# Shaping a minibinder for Immunity protein 26

The target, Immunity protein 26 of a polymorphic toxin system from Streptomycetaceae, poses a problem of mixed chemistry. Aromatic rings, charged side chains and backbone groups lie together on its surface, and a 93-residue minibinder must cover the greasy parts while leaving the polar ones with partners. All structures and binding effects here are computed; none are measured.

Target sequence: MTFLQSKVECNDLIRVVITESPGSQLLRATVEEVYSARVFDVGPGAQIEFIGKPAHFGQVALDVGERALLFISRISGRWYEDSWAGDLPVEEIDGALYALYRHPYAAIRASEVVPAELRDSCRPHPDRSTTTCFDFAVMESYLKGLIATARSGG

Starting binder: SRALRTKLRQIRNNAKNMMGLFKYYRDRGLPEGQENIRRQIESSLIHIRLVAPLFKDEGEKKAVLRAIERNIRENAGDDADRFIRMYREVFGL

Here is the predicted structure of the unmutated complex.
């Protein structure tokens, strides 16, 4: 079972660009696309405010200007990023678009954690030894498939 | 509420997935990977602490914690007792 399936089961999924970081865990973002909207009610072009992960203990928070696939949920009127691996930064590298996963390529490539559908589309990040790149279109399609499955079967 | 039950399921699933990665790194003797997961557990729990006071159904909380503890004991080796204490502390149990 992949961690991405459990993310889709427990969250909505959007793509955002971070516009402000007004507090230690508080982020503001412009919504670019909505992939899953079970609870999410903000459309493309609008802004949201959400509670992100802190930049503590070896996790990197999303920073202003970053684009990301974001797993998001609503608790008591607030938006929260998923508490673990709740975002996949999106980055253009040499003219191609990638979704980033913050784990070393060798571990991800050899591991059963990576879905077979994604395993052939991953490559090491050229500058960060702790980061794996997935072709963005392949990852986007994979996540859309997971969302469709989660909604059709229950 | 339904949102809080979904959050507890998210927490359980995240713990399971982090332990899968932790076991992967343990089995291959990769200490940097193990340390990376220890830090991710710590960061995840700081995030969870923000919502922990909202979990009012003690039965659901205990069931999720028992599932997490079982999974940690199976996968975390020498780190199991420490990880279990960290989760118990956040759940207030």
């Amino acid at each position: 079972m992949t961690f991405l399936q459990s993310k889709v089961e427990c969250n909505d999924l959007i793509r955002v660009v971070i516009t402000e970081s007004p507090g230690s865990q508080l982020l503001r973002a412009t919504v670019e696309e909505v992939y899953s909207a079970r609870v999410f009610d903000v459309g493309p072009g609008a802004q949201i405010e959400f509670i992100g992960k802190p930049a503590h203990f070896g996790q990197v928070a999303l920073d202003v200007g970053e684009r990301a696939l974001l797993f998001i949920s609503r608790i008591s009127g607030r938006w929260y990023e998923d508490s673990w691996a709740g975002d996949l930064p999106v980055e253009e590298i040499d003219g191609a678009l990638y979704a980033l996963y913050r784990h070393p390529y060798a571990a991800i490539r050899a591991s059963e954690v990576v879905p077979a559908e994604l395993r052939d589309s991953c490559r090491p990040h050229p500058d960060r030894s702790t980061t794996t790149c997935f072709d963005f279109a392949v990852m986007e399609s994979y996540l859309k498939g997971l969302i469709a499955t989660a909604r059709s079967g229950g | 509420s339904r949102a809080l039950r979904t959050k507890l399921r998210q927490i359980r699933n995240n713990a399971k997935n982090m332990m899968g990665l932790f076991k992967y790194y343990r089995d291959r003797g990769l200490p940097e990977g193990q340390e990376n997961i220890r830090r991710q557990i710590e960061s995840s729990l700081i995030h969870i602490r923000l919502v922990a006071p909202l979990f009012k159904d003690e039965g659901e909380k205990k069931a999720v914690l028992r599932a997490i503890e079982r999974n940690i004991r199976e996968n975390a080796g020498d780190d199991a007792d420490r990880f279990i204490r960290m989760y118990r502390e956040v759940f207030g149990l």

Mutations always refer to the binder. Each round alters the reference, the best design so far, beginning with the starting binder.

## The two contact helices

Round 1. Does K7W with L21A improve binding?

Prediction: No, it makes binding far worse, and no reliable pose emerges. On helix 1, binder K7 only grazes the target, while L21 packs against target W84, H103 and V113. Alanine may leave that patch uncovered, or tryptophan may be too bulky; the pair cannot separate these explanations.

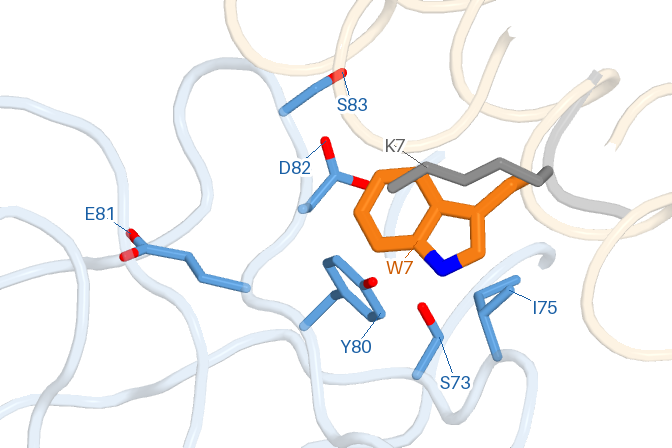
K7W overlaid on the reference pose near target I75, Y80 and S83, with the old side chain gray, the new orange and target residues blue. Dashes in these pictures mark polar contacts in a single prediction; the description keeps to bonds found in a majority of the models.

Round 2. Would Q10R, Y24R, E42K and L50A raise or lower binding?

Prediction: Lower it sharply, with no dependable pose. In the reference, binder Q10 hydrogen-bonds to target N11 and D82, Y24 rests on target A107 and A110, and E42 on target F57; L50 is peripheral. Added positive charge may suit these contacts poorly, but no single mutation can be blamed.

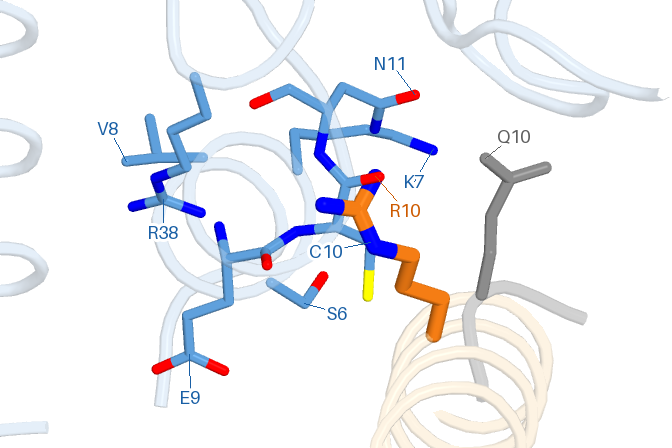
Q10R overlaid on the reference pose near target K7, C10 and N11.

Round 3. Does the K7M, L54Y variant outperform the reference?

Prediction: It falls far short and has no convincing placement. Binder K7 and L54, on helices 1 and 2, both only brush the area around target I75. Such light contacts do not explain the loss.

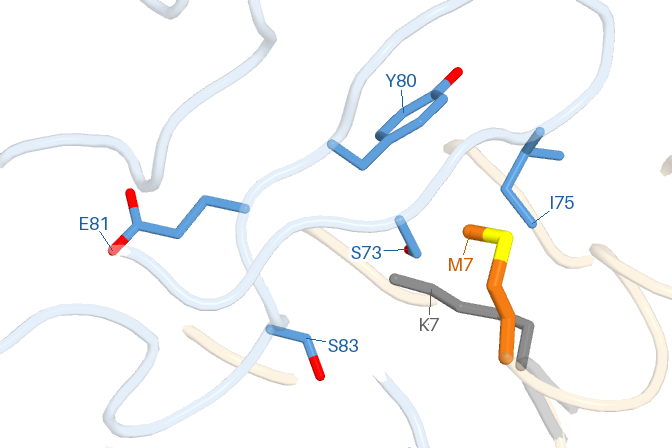
K7M overlaid on the reference pose near target I75, Y80 and E81.

Round 4. Do A3W, Y25I, S44W and H47Y improve binding?

Prediction: No, binding is much worse and the pose uncertain. Binder A3 is marginal, but Y25 hydrogen-bonds to target H103, while S44 and H47 bond to the backbone of target S83 and E81, respectively. Isoleucine cannot replace the hydroxyl, and larger rings may crowd the backbone contacts.

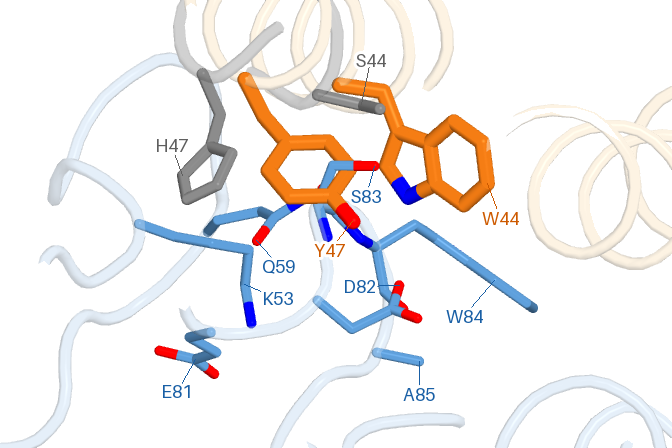
H47Y and S44W overlaid on the reference pose near target E81, S83 and W84.

## Around target H103 and E112

Round 5. Would Y24E with N36V raise or lower binding?

Prediction: Raise it, and this variant becomes the reference. Where binder Y24 lay on two target alanines, E24 hydrogen-bonds to target S111 and the backbone of E112, despite that residue's like charge. On helix 2, binder N36 scarcely reached target H103; V36 packs against both it and P104.

Binder R28 also gains a salt bridge to target E112, and Y25 and S43 add packing, though S44 loses its backbone bond. A carboxylate plausibly suits the polar loop and valine the neighbouring rings, but the mutations share the credit.

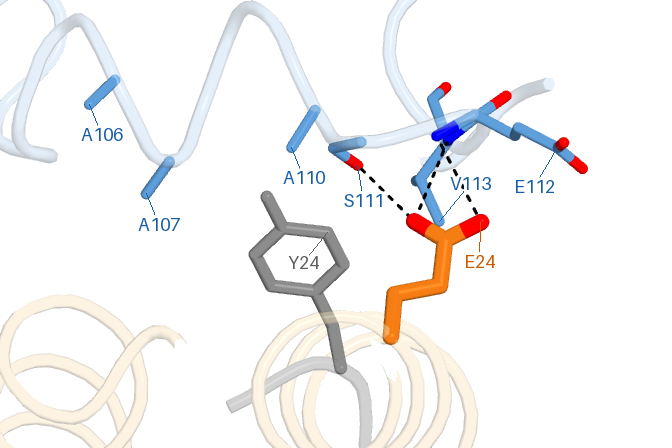
Y24E beside target A110, S111 and E112.

Round 6. Does the Q10F, R28E, L30G, R39A variant outperform the reference?

Prediction: It underperforms badly, without a trustworthy pose. Phenylalanine cannot make binder Q10's hydrogen bonds, and R28E puts an acid where a salt bridge to target E112 stood. Binder R39 also gives up the side chain that lay on target F57, while the loop residue L30 had little contact to lose.

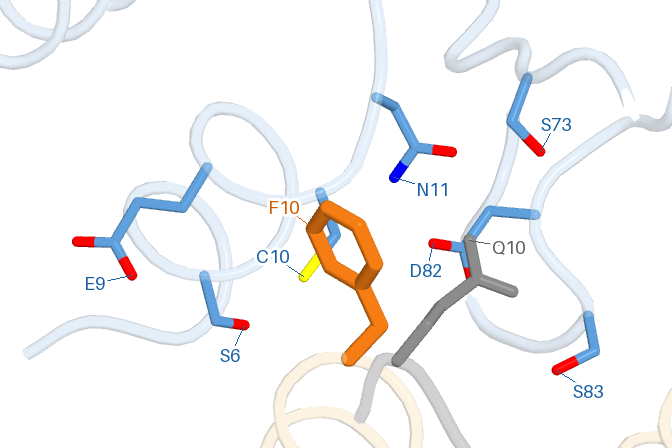
Q10F overlaid on the reference pose near target C10, N11 and D82.

## Helix 2 and the end of helix 1

Round 7. Does V36K with H47R improve binding?

Prediction: No, it weakens binding greatly and leaves the pose unresolved. Binder V36 packs on target H103 and P104, and H47 now bonds to the backbone of target G52 and E81. Long, charged side chains may fit poorly in place of these compact ones.

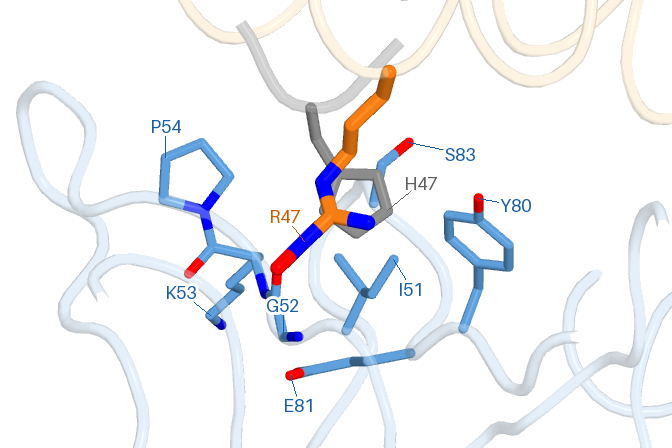
H47R beside target G52, K53 and E81.

Round 8. Would E24Y with Y25F raise or lower binding?

Prediction: Lower it substantially. Restored to tyrosine, binder position 24 packs on target A110 but loses its bonds to target S111 and E112. Binder F25 keeps its contact with target A107 but, lacking a hydroxyl, no longer bonds to or packs on target H103. Polar anchoring probably matters here, though both anchors change together.

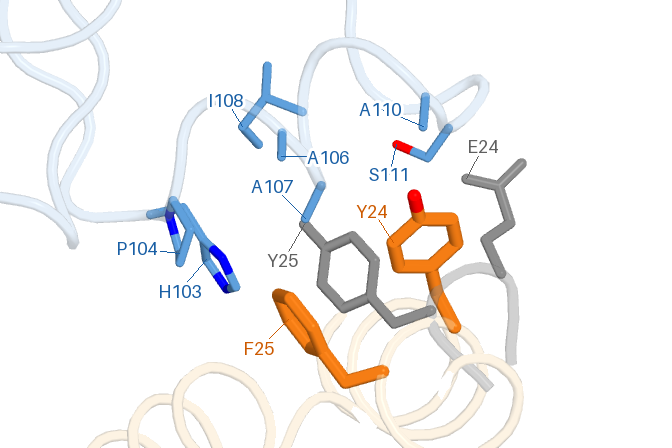
E24Y and Y25F beside target H103, A107, A110 and S111.

Round 9. Does the E24H, Q40D variant outperform the reference?

Prediction: It does far worse, with no credible pose. Histidine may not reproduce binder E24's bonds to the target loop. On helix 2, binder Q40 bonds to target W84 and H103, and the shorter aspartate may not reach both. This round alone cannot apportion the loss.

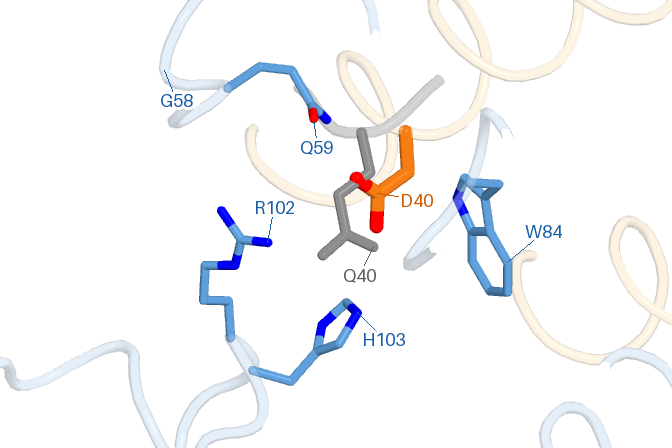
Q40D beside target W84, R102 and H103.

Round 10. Do L21R, E24K, R28K and R39V improve binding?

Prediction: No, binding drops steeply and no pose is well supported. L21R brings charge to a nonpolar contact with target W84, and lysine cannot accept hydrogen bonds as binder E24 can. R28K keeps its charge but shortens its reach toward target E112, while R39V shrinks the side chain lying on target F57.

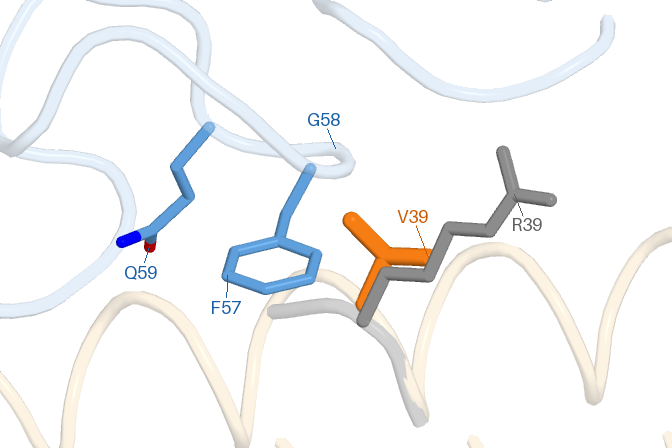
R39V overlaid on the reference pose near target F57, G58 and Q59.

Round 11. Would R28L, R39I, I46T and H47F raise or lower binding?

Prediction: Lower it by a wide margin, with the placement in doubt. Leucine cannot form binder R28's salt bridge, nor phenylalanine H47's hydrogen bonds. Threonine offers less nonpolar surface than binder I46 does to target P54, H56 and F57, and R39I alters another contact with that phenylalanine.

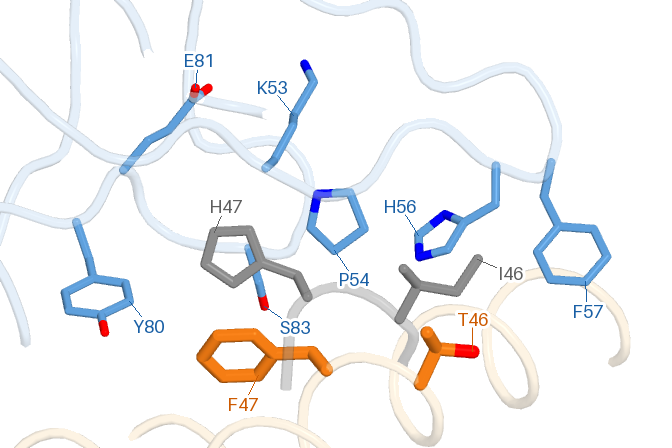
H47F and I46T beside target P54, F57 and E81.

Round 12. Does the L21A, E24D, V36L, S43T variant outperform the reference?

Prediction: It trails far behind and lacks a reliable pose. Three changes look conservative, yet aspartate shortens binder E24's reach, leucine enlarges V36, and threonine adds a methyl where S43 meets target F57 and Q59. L21A, which trims a contact with target W84, also featured in round 1, making it a suspect without isolating it.

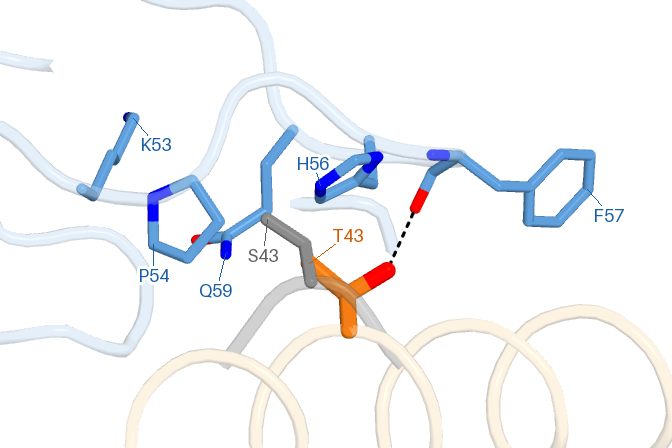
S43T beside target P54, F57 and Q59.

## Around target W84

Round 13. Does N14Y with E32R improve binding?

Prediction: No, it is far worse, and the model settles on no firm pose. Midway along helix 1, binder N14 hydrogen-bonds to target K7, D82 and S83 and packs on W84. Tyrosine is unlikely to fit that network, though reversing the charge of binder E32, beside target P104, may contribute.

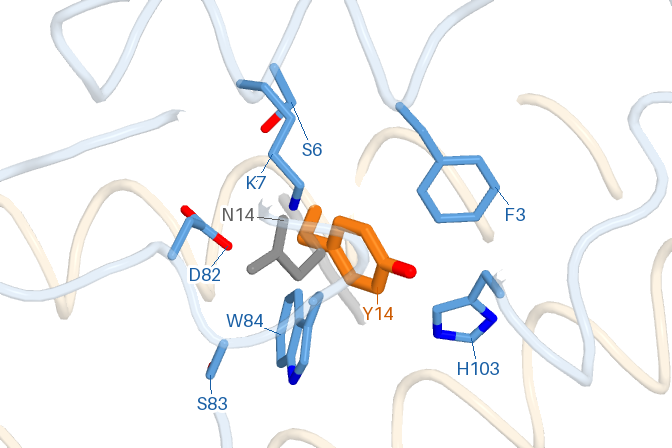
N14Y beside target K7, D82, S83 and W84.

Round 14. Would N14H with L54Y raise or lower binding?

Prediction: Lower it markedly, again without a dependable pose. Histidine is polar, but its ring may not match the geometry of binder N14's amide, which both donates and accepts hydrogen bonds. The peripheral L54Y also appeared in round 3, so it could be responsible too.

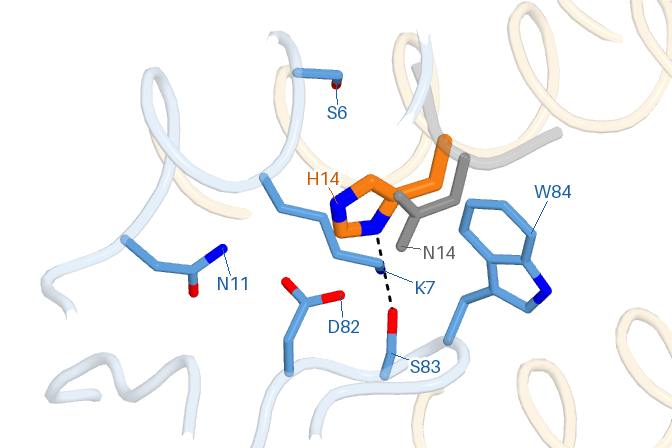
N14H beside target K7, D82 and S83.

Round 15. Does the N17F, L21F, R39E, Q40D variant outperform the reference?

Prediction: Yes, it does, and it becomes the reference. Binder F17 keeps N17's packing on target F3 and W84 and adds T2, while the hydrogen bond to target S6 passes to binder N13. Where binder L21 packed only on target W84, F21 also covers target F3, H103, V113 and V114. Broad rings plausibly suit this largely nonpolar patch.

Binder position 39 trades packing on target F57 for a salt bridge to target R102. Binder D40 keeps the hydrogen bond to target W84 but loses the one to H103. Q40D is thus tolerated in this company, which casts suspicion on E24H in round 9. None of the four can claim the gain alone.

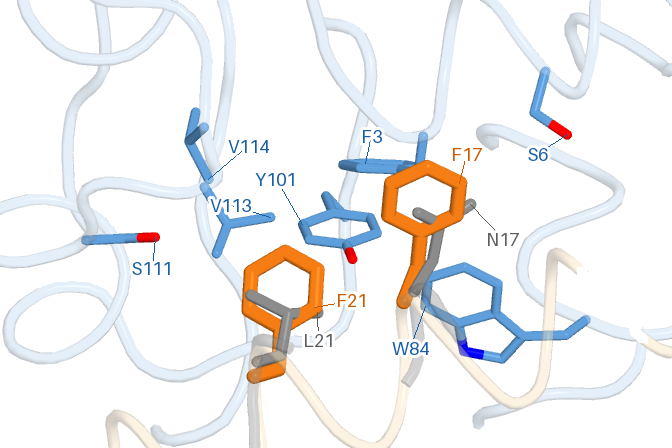
L21F and N17F beside target F3, W84, V113 and V114.

## What this target asks of a binder

The best design carries Y24E and N36V from round 5 and N17F, L21F, R39E and Q40D from round 15. It is predicted to bind far better than the starting binder, with a confidently modelled interface.

Final binder: SRALRTKLRQIRNNAKFMMGFFKEYRDRGLPEGQEVIREDIESSLIHIRLVAPLFKDEGEKKAVLRAIERNIRENAGDDADRFIRMYREVFGL

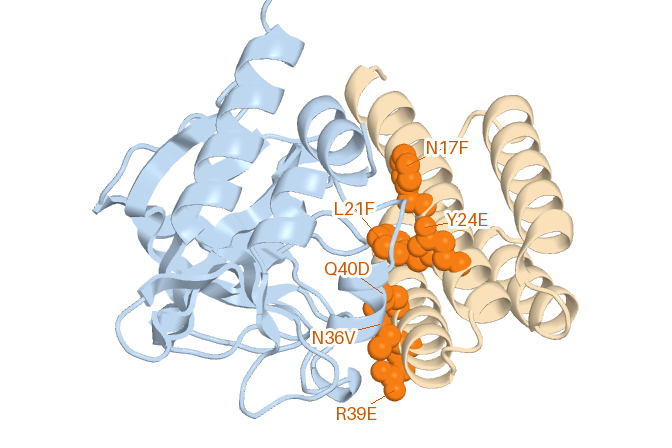
The final complex, with the target pale blue, the binder pale orange and side chains that differ from the start as orange spheres.

The predictions favor aromatic side chains at binder positions 17 and 21, over target F3 and W84, and compact nonpolar ones at 36 and 46. Around them, they favor binder amides Q10 and N14 near target D82, E24 against the target's S111 loop, Y25's hydroxyl toward target H103, D40 toward target W84, and H47 against the target backbone. Binder R28 and E39 supply opposite charges for target E112 and R102.

They disfavor designs that shrink or charge binder position 21, put rings at 14, replace H47, or remove the polar groups at 10, 24, 25 and 28. Because every mutation was tested alongside others, these preferences are inferences from combinations.